User: How does this 63-residue minibinder sit on the fibrinogen C-terminal domain of human fibroleukin?

Target: PVQHLIYKDCSDYYAIGKRSSETYRVTPDPKNSSFEVYCDMETMGGGWTVLQARLDGSTNFTRTWQDYKAGFGNLRREFWLGNDKIHLLTKSKEMILRIDLEDFNGVELYALYDQFYVANEFLKYRLHVGNYNGTAGDALRFNKHYNHDLKFFTTPDKDNDRYPSGNCGLYYSSGWWFDACLSANLNGKYYHQKYRGVRNGIFWGTWPGVSEAHPGGYKSSFKEAKMMIRPKH

Starting binder: SILKEILDILFFLIMAVDLLVVKAKYNGDENAEFLQEIEEKLEEAYDKVFKEYKKEREREERR

Predicted structure:
Amino acid sequence: PVQHLIYKDCSDYYAIGKRSSETYRVTPDPKNSSFEVYCDMETMGGGWTVLQARLDGSTNFTRTWQDYKAGFGNLRREFWLGNDKIHLLTKSKEMILRIDLEDFNGVELYALYDQFYVANEFLKYRLHVGNYNGTAGDALRFNKHYNHDLKFFTTPDKDNDRYPSGNCGLYYSSGWWFDACLSANLNGKYYHQKYRGVRNGIFWGTWPGVSEAHPGGYKSSFKEAKMMIRPKH
Amino acid sequence: SILKEILDILFFLIMAVDLLVVKAKYNGDENAEFLQEIEEKLEEAYDKVFKEYKKEREREERR
């Protein structure tokens, strides 16, 4: 049918029989230019459009508002797709969000949110997430003190966070939907092992043993992280 | 459970102190290293409570 000549996301490619995880060109809004995305056609039924990937520290995530808006990195390795593109994808269909995490012990856990939407730049790319399911715990809506739902995006050079006397993006070296400041940050610095200092690494606050005592005050980090979306229906 | 409530309190304190450490470093505040030591003590307490919480959950799962 003619409607399958306009592929809005990776699920449309999966529906016509594409099974290879690779880059595909999508057009979520016909009023905008098409762009490439990486499709995960293997995880839990396939058809996932990947928004972000971390695996080896090859890409610097301490980036400006403009870089997070436009996207950066390498779609076949580490990247942030771009807030404008994420907005277009999440506006085009009702999306669910899957987050896959692997620590350096090989433990793999996931989080699934049954709604995921990111507003436009005028609304500061505000995050909307639905109900949690999974094994990694709900670190996006952690408790009354830390909640990323309905928060604005903040980068080191553009402060929209809930912390009135500083910039969470500057302090935690990344772009993210900061509260004051965080219980999760998938865009933190990539550490190849446990690290010292402040919790500016890739962070998921409900991870079992996240504050595990280590000699010398070391913090745990993640070997891999991936954020990806698929239509709810 | 009480242990889960204490873990939530300790998590908040750890993350609040972590923020103050990084802010202190950016401001050149001489207390940054002291605050880092305080964070480490809080992390030790968290780990101790977490180990007890894990035992509590394992007992509940056997029922």
């Amino acid at each position: 049918p003619v409607q399958h000549l306009i592929y809005k996301d990776c699920s449309d490619y999966y529906a016509i029989g594409k099974r290879s995880s690779e880059t595909y060109r999508v057009t979520p809004d016909p009023k905008n230019s098409s762009f490439e995305v990486y499709c995960d056609m293997e995880t839990m039924g396939g058809g996932w459009t990947v928004l972000q990937a971390r695996l080896d520290g090859s890409t610097n995530f301490t980036r400006t508002w403009q870089d997070y808006k436009a996207g950066f990195g390498n779609l076949r390795r580490e990247f942030w797709l771009g807030n404008d593109k994420i907005h277009l994808l999440t506006k085009s269909k009702e999306m669910i969000l899957r987050i896959d995490l692997e620590d350096f012990n090989g433990v793999e856990l996931y989080a699934l949110y049954d709604q995921f939407y990111v507003a436009n730049e005028f609304l500061k790319y505000r995050l909307h997430v639905g109900n949690y399911n999974g094994t990694a715990g709900d670190a996006l809506r952690f408790n009354k003190h830390y909640n990323h739902d309905l928060k604005f995006f903040t980068t080191p050079d553009k402060d929209n966070d809930r912390y009135p006397s500083g910039n969470c993006g500057l302090y935690y070296s990344s772009g993210w939907w900061f509260d004051a400041c965080l219980s999760a940050n998938l865009n933190g610095k990539y550490y190849h092992q446990k690290y010292r200092g402040v919790r500016n690494g890739i962070f998921w606050g409900t991870w079992p043993g996240v504050s595990e005592a280590h000699p010398g005050g070391y913090k745990s980090s993640f070997k891999e992280a991936k954020m990806m979306i698929r239509p709810k229906h | 459970s009480i242990l889960k409530e204490i873990l939530d309190i300790l998590f908040f304190l750890i993350m609040a102190v972590d923020l103050l450490v990084v802010k202190a470093k950016y401001n050149g505040d001489e207390n940054a290293e002291f605050l880092q030591e305080i964070e480490e003590k809080l992390e030790e307490a968290y780990d101790k409570v977490f180990k007890e919480y894990k035992k509590e959950r394992e007992r509940e799962e056997r029922r």

Model: Helix 1 lies across a site made mostly of loops, setting Phe11, Met15 and Leu19 against aromatic target residues, while Asp18 hydrogen-bonds to the target's Tyr172. Helix 2 adds salt bridges to the target's Arg199 and Lys219. Throughout, residues numbered up to 63 are the binder's, and those above 100 are the target's. All structures and binding effects are computed estimates, untested by experiment.

User: Predict how Phe12 to Val, Met15 to Leu, Lys25 to Met and Phe50 to Tyr affect engagement.

Model: Phe12 touches His145 and Tyr146; Met15 sits among Tyr146, Leu182, Arg199 and Phe203; Lys25 grazes Gly197; and Phe50 meets Pro208 and Gly209. Predicted engagement is weaker. Leu15 gives up Leu182 and Arg199 and reaches Ser183, but no single substitution can be blamed.

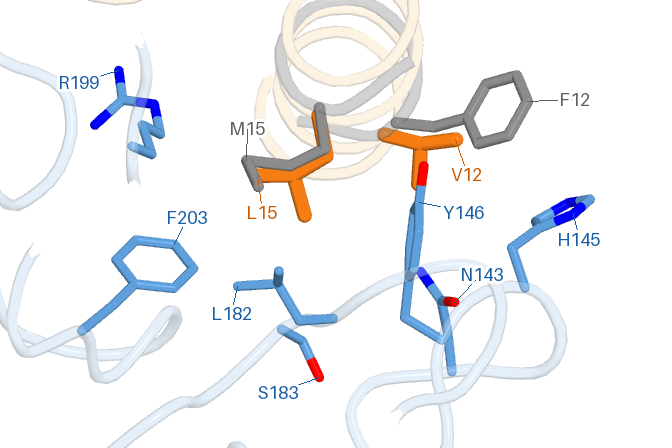
Met15 to Leu and Phe12 to Val near Tyr146, with old side chains gray, new ones orange and target residues blue. Each close-up shows one of several predicted models, with close polar atoms joined by dashes; the discussion ignores those that don't recur across predictions.

User: Is Met15 to Leu with Asn27 to Glu worth pursuing?

Model: Unlike Met15, Asn27 has no steady partner. Predicted binding is about unchanged, so the start remains the reference, the best design so far. Leu15 keeps Tyr146 and Phe203, which may be enough hydrophobic contact.

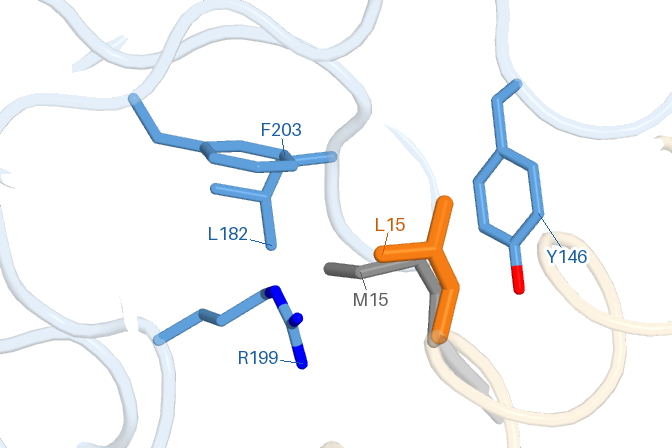
Met15 to Leu beside Tyr146 and Phe203.

User: Do Phe12 to Val, Val22 to Ala, Asn27 to Glu and Phe50 to Tyr improve binding?

Model: Val22, the newly varied position, rests on Tyr171 and Val198. Yes, predicted binding improves, and this mutant becomes the reference. Val12 and Ala22 keep their partners, Val12's backbone hydrogen-bonds to Tyr146, and Tyr50 bonds to Gly209's backbone. Smaller side chains may let helix 1 settle better.

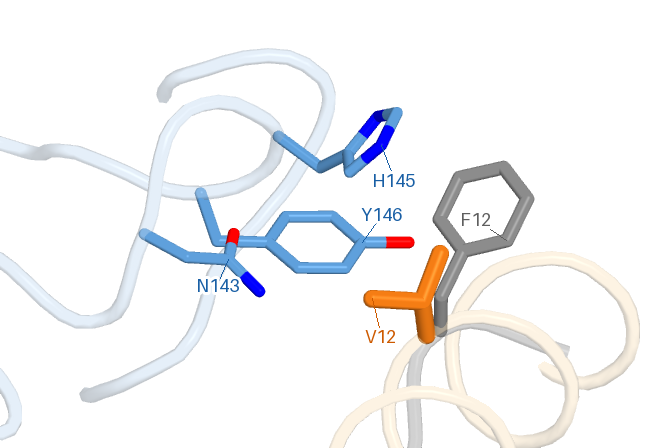
Phe12 to Val beside His145 and Tyr146.

User: What happens with Leu20 to Phe and Tyr50 to Asn?

Model: Leu20 brushes Tyr163, and Tyr50 lies against Gly209. Modeled binding decreases. Phe20 gains nothing, while the shorter Asn50 loses the ring's packing and hydrogen bond, plausibly loosening helix 2.

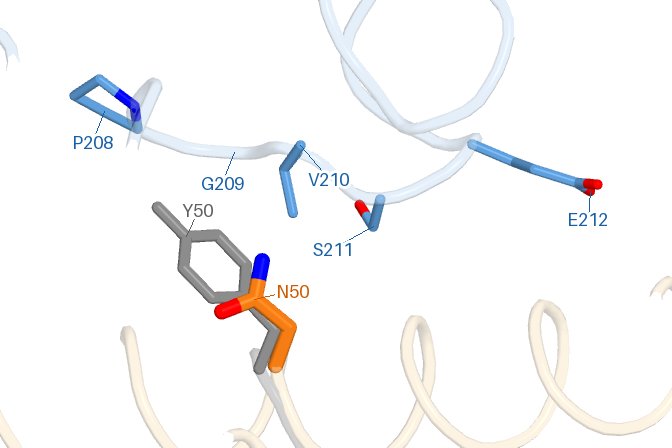
Tyr50 to Asn near Gly209 and Ser211.

User: Tell me what Leu19 to Ala and Lys25 to Ser do to affinity.

Model: Leu19 nestles against Tyr163, Tyr171 and Cys181, while Lys25 skims Gly197 and Val198. The pair lowers predicted affinity. Ala19 no longer reaches Tyr171 or Cys181, probably leaving a hydrophobic patch underfilled.

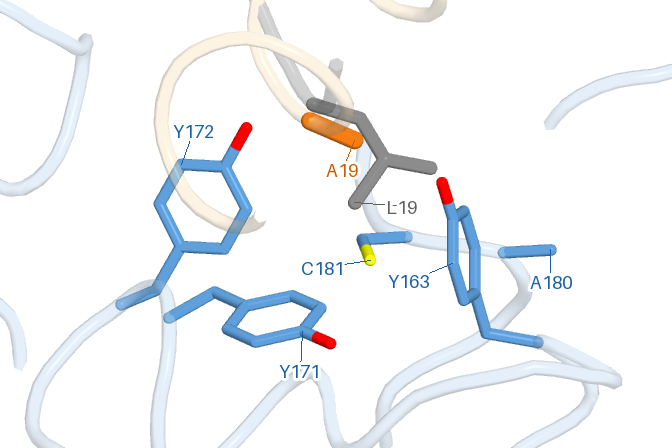
Leu19 to Ala among Tyr163, Tyr171 and Cys181.

User: What would Tyr26 to His and Glu39 to Leu mean for engagement?

Model: Tyr26 covers Leu170 and Tyr171, and Glu39 pairs with Arg199. Little change is predicted. His26 keeps both partners, and a new salt bridge from Asp18 to Arg199 may offset the one lost at position 39.

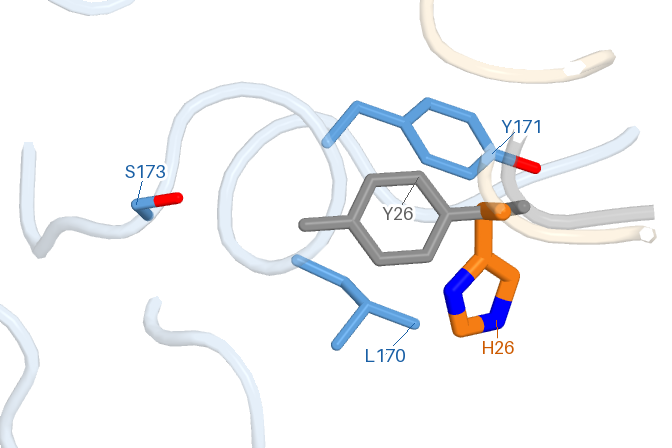
Tyr26 to His beside Leu170 and Tyr171.

User: Is a mutant with Phe11 to Leu, Ala22 to Trp, Gln36 to Ser and Asp47 to Met worth pursuing?

Model: Phe11's partners include Phe142, Tyr146 and Phe203. Ala22 faces Tyr171 and Val198, Gln36 bonds to Gly197, and Asp47 touches Glu212 and Ala213. No, predicted binding is far worse. The model finds no reliable placement, so crowding by the bulky Trp22 is only a guess.

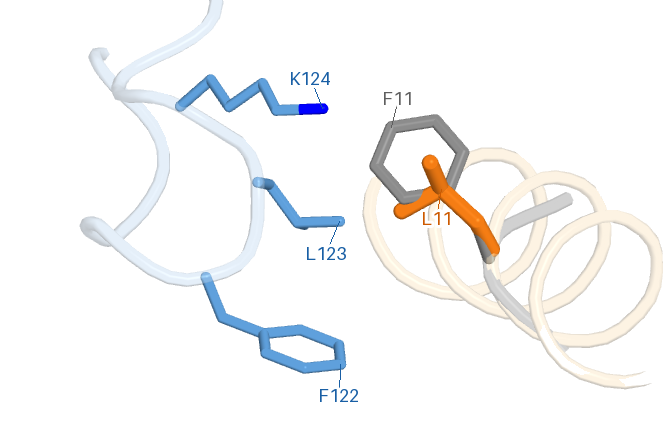
Phe11 to Leu near Phe122, Leu123 and Lys124, with the reference overlaid on the mutant.

User: Do Phe11 to Leu, Met15 to Leu, Leu42 to Ile and Tyr50 to Phe improve binding?

Model: Phe11 and Met15 share Tyr146 and Phe203, Tyr50 bonds to Gly209, and Leu42 has no lasting contact. No, the prediction is roughly neutral. Leu11 retains Phe142, Leu15 retains both shared rings, and Phe50 rests on Pro208 and Gly209, so hydrophobic replacements seem tolerated.

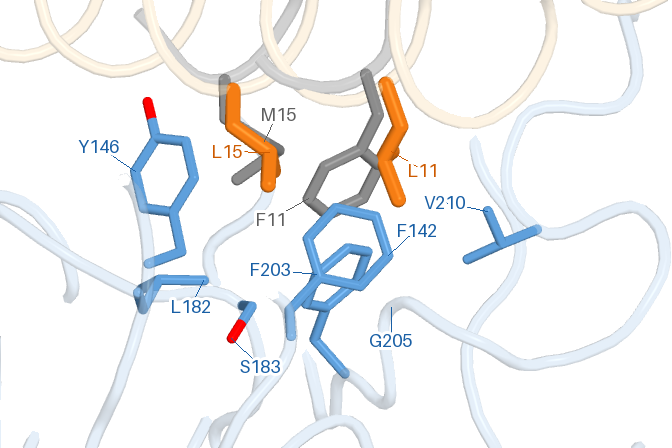
Phe11 to Leu and Met15 to Leu among Phe142, Tyr146 and Phe203.

User: What happens with Phe11 to Ser, Ala22 to Leu, Lys25 to Met and Glu27 to Val?

Model: Phe11 occupies the aromatic cluster and Ala22 meets Tyr171 and Val198, while the other two only skim the target. Predicted binding drops sharply. Ser11 keeps only Phe142, and Leu22 adds Tyr172. Lost hydrophobic packing at 11 and extra bulk at 22 could both contribute.

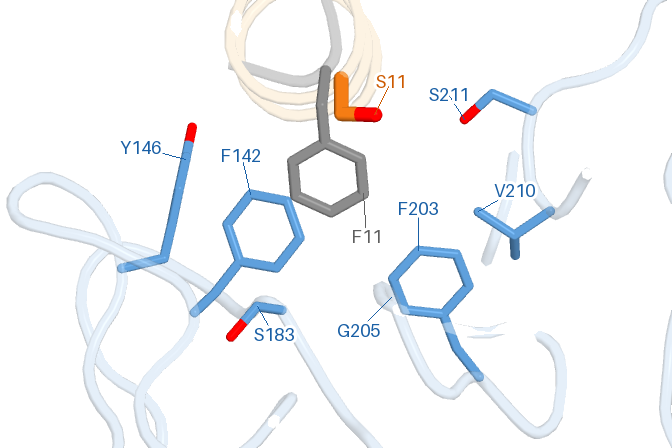
Phe11 to Ser near Phe142 and Phe203.

User: What do Phe11 to Leu, Asp18 to Trp, Val21 to Tyr and Glu43 to Gln do to affinity?

Model: Besides Phe11's aromatic contacts, Asp18 bonds to Tyr172 and Arg199's backbone, Val21 touches Val198, and Glu43 pairs with Arg199 and Lys219. Computed affinity falls greatly, with no dependable pose to read. Removing two acids and adding two large side chains may spoil both charge pairing and fit.

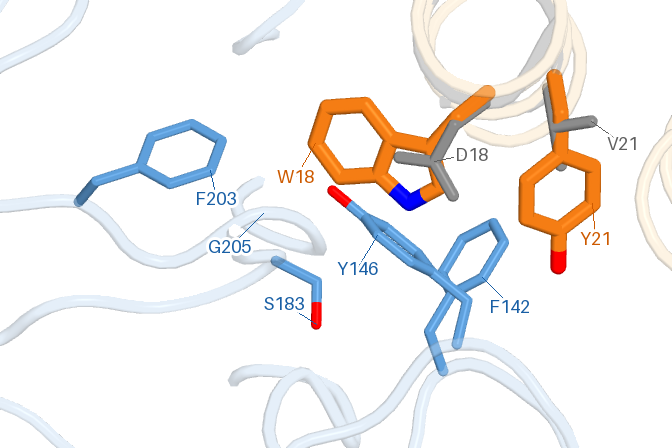
Asp18 to Trp and Val21 to Tyr near Phe142 and Tyr146, with the reference overlaid on the mutant.

User: Are Leu19 to Val, Gln36 to Leu, Glu43 to Asp and Tyr46 to Thr worth pursuing?

Model: Leu19 fills the Tyr163 patch, Gln36 bonds to Gly197, Glu43 holds its salt bridges, and Tyr46 touches Ser211. Not for binding, which is predicted to stay similar. Val19 keeps leucine's partners and Asp43 still pairs with Arg199, apparently preserving the important chemistry.

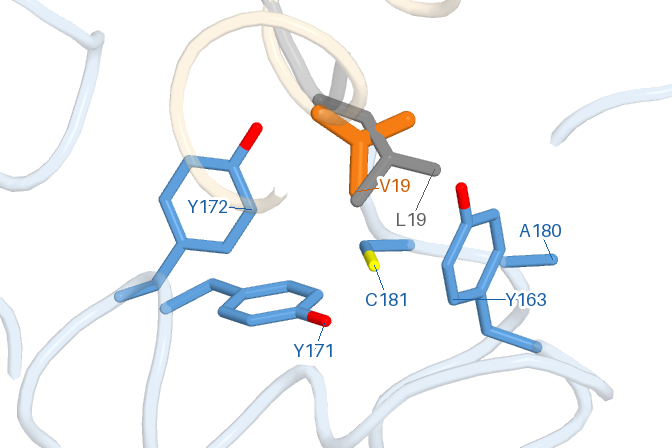
Leu19 to Val among Tyr163, Tyr171 and Cys181.

User: Do Ala16 to Lys and Glu39 to Leu improve binding?

Model: Ala16's backbone bonds to Tyr146, and Glu39 pairs with Arg199. Yes, predicted binding improves slightly, making this the reference. Lys16 keeps the backbone bond, and Asp18 gains a salt bridge to Arg199 as position 39 loses one. That exchange also appears in a neutral mutant, so it doesn't explain the gain.

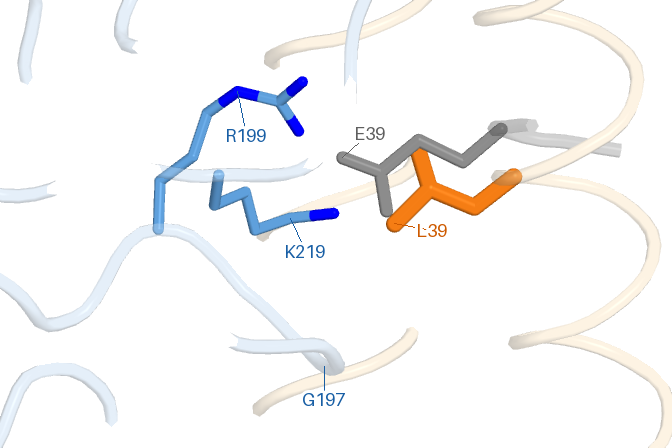
Glu39 to Leu near Gly197, Arg199 and Lys219.

User: What happens to binding with Met15 to Leu and Lys25 to Met?

Model: Met15 still has its original partners, and Lys25 grazes Gly197. Predicted binding stays put. Leu15 again holds Tyr146 and Phe203, which seems sufficient, and Met25 merely brushes Val198.

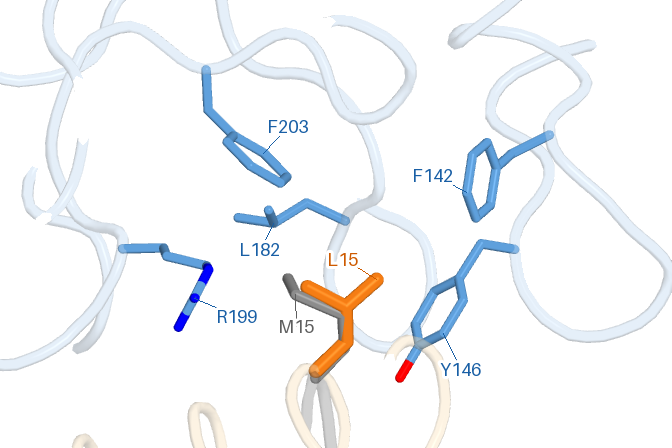
Met15 to Leu among Tyr146, Leu182 and Phe203.

User: Predict engagement for Met15 to Gln, Lys16 to Ile, Leu19 to Phe and Tyr26 to Val.

Model: Met15 and Lys16 both contact Tyr146, while Leu19 and Tyr26 share Tyr171. Much weaker engagement is predicted. The binder shifts, and Gln15 loses Leu182 and Phe203, although Phe19 and Val26 keep their partners. Polarity at 15 or bulk at 19 may unseat the helix.

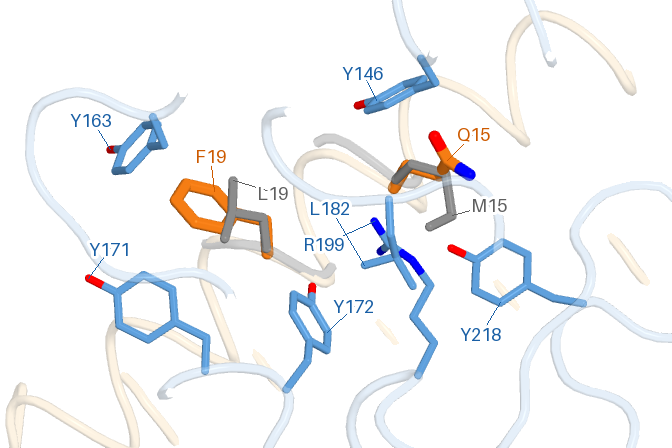
Leu19 to Phe and Met15 to Gln near Tyr146, Tyr163 and Tyr171.

User: Is combining Asp18 to Phe, Glu40 to Phe, Glu43 to Thr and Asp47 to Leu worthwhile?

Model: Asp18, Glu40 and Glu43 between them pair with Arg196, Arg199 and Lys219, and Asp47 touches Gly216. No, modeled binding is far worse. The binder docks differently, with Phe40 over by Tyr163, probably because the acids that oriented it toward the basic residues are gone.

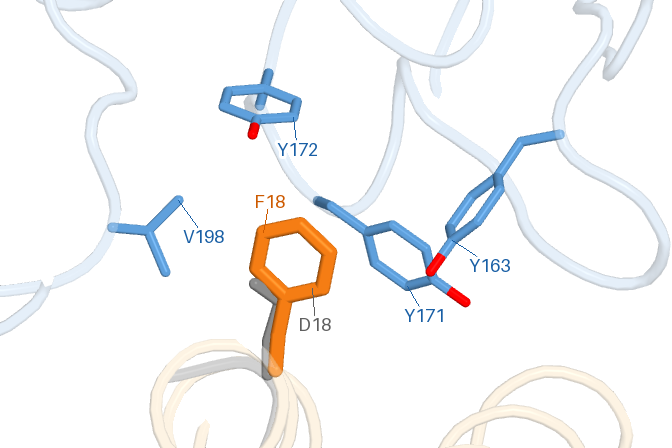
Asp18 to Phe near Tyr171, Tyr172 and Val198, with the reference overlaid on the mutant.

User: Do Val12 to Phe and Asp47 to Glu improve binding?

Model: Val12 touches His145, and Asp47 meets Gly216. No, predicted binding worsens. Phe12 adds Tyr146, and Glu47 reaches Ser211, Glu212 and Ala213, so the contacts leave the loss unexplained.

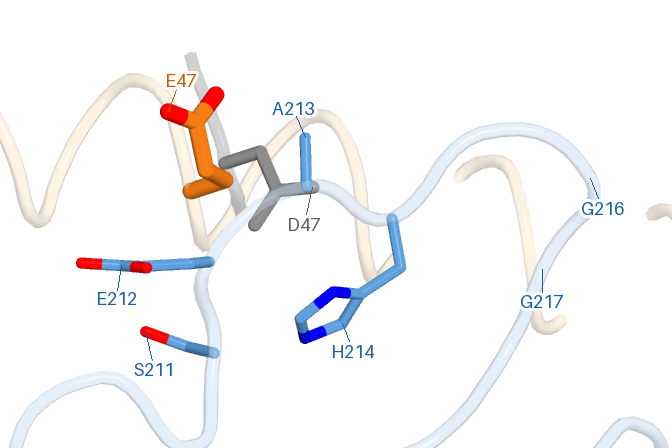
Asp47 to Glu near Ser211, Glu212 and Ala213.

User: What happens with Asp18 to Glu, Ala22 to Gly, Lys25 to Asn and Asp47 to His?

Model: Asp18 links Tyr172 and Arg199, Ala22 meets Tyr171 and Val198, Lys25 skims Gly197, and Asp47 touches Gly216. Expected binding decreases greatly. Glu18 keeps aspartate's bonds, but Gly22 hardly reaches its neighbors. Glycine may cost packing and helix stability, though its effect isn't isolated.

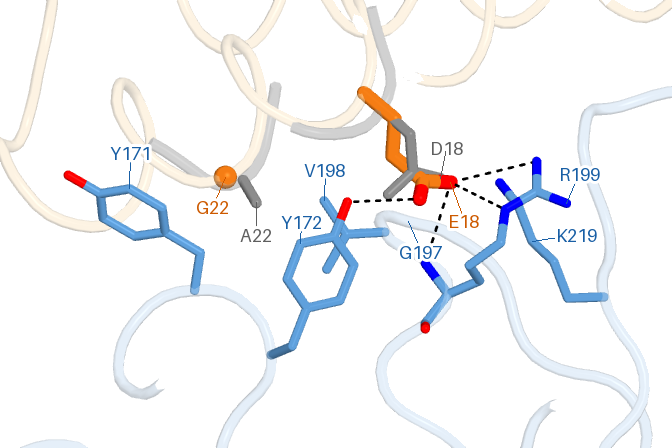
Asp18 to Glu and Ala22 to Gly near Tyr171, Tyr172 and Arg199.

User: What do Asp8 to Glu, Val21 to Thr, Tyr26 to Val and Arg63 to Gln do to affinity?

Model: Val21 touches Val198, Tyr26 covers Leu170 and Tyr171, and the other two lack steady partners. Predicted affinity rises slightly, and this becomes the reference. Thr21 and Val26 preserve those contacts. Glu27 gains a hydrogen bond to Tyr171, perhaps helped by its smaller neighbor.

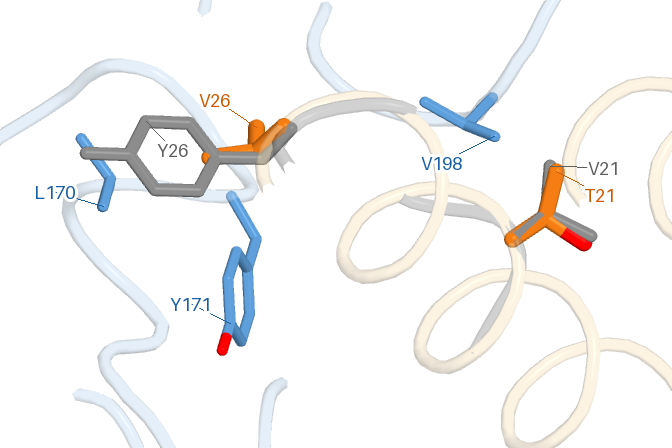
Tyr26 to Val and Val21 to Thr beside Leu170, Tyr171 and Val198.

User: Predict the consequence of Met15 to Ser and Glu43 to Val.

Model: Met15 spans Tyr146, Leu182, Arg199 and Phe203, and Glu43 pairs with Arg199 and Lys219. Slightly weaker engagement is predicted. Ser15 loses Leu182 and Phe203, and Val43 cannot form salt bridges. A hydrogen bond from Ser15 to Arg199 and Val43's contact with Tyr218 may soften the loss.

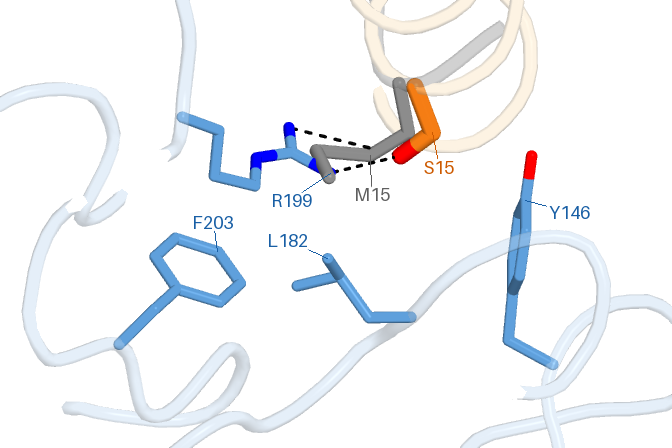
Met15 to Ser near Tyr146 and Arg199.

User: Which design is best overall?

Model: It carries Asp8 to Glu, Phe12 to Val, Ala16 to Lys, Val21 to Thr, Val22 to Ala, Tyr26 to Val, Asn27 to Glu, Glu39 to Leu, Phe50 to Tyr and Arg63 to Gln. Its predicted binding is far better than the start's, with a confidently modeled interface.

Final binder: SILKEILEILFVLIMKVDLLTAKAKVEGDENAEFLQEILEKLEEAYDKVYKEYKKEREREERQ

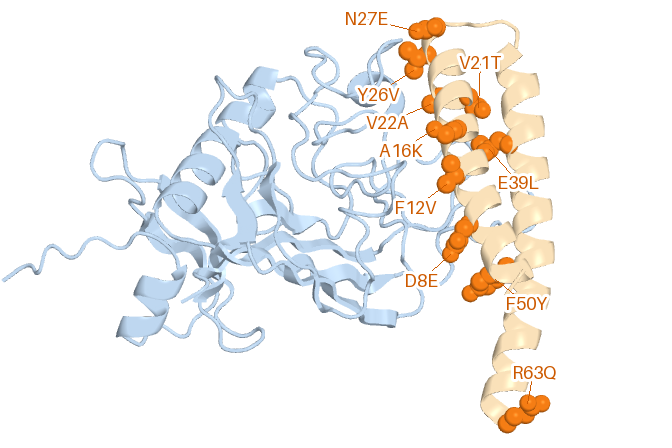
The final complex, with the target pale blue, the binder pale orange and substituted side chains as orange spheres.

User: What does this target want from a binder?

Model: The substitutions come in groups, so these lessons are inferences. The predictions favor hydrophobic side chains on helix 1 against the target's aromatic rings: Phe or Leu at 11, Met or Leu at 15, and Leu or Val at 19. Compact residues suffice nearby, with Val at 12 and 26 and Ala at 22.

They also favor Asp18 between Tyr172 and Arg199, acids at 40 and 43 facing the target's basic residues, and an aromatic ring at 50. They disfavor combinations that shrink 11 to Ser or 19 to Ala, put Gly or a large residue at 22, or replace Asp18 with an aromatic while stripping acids from helix 2.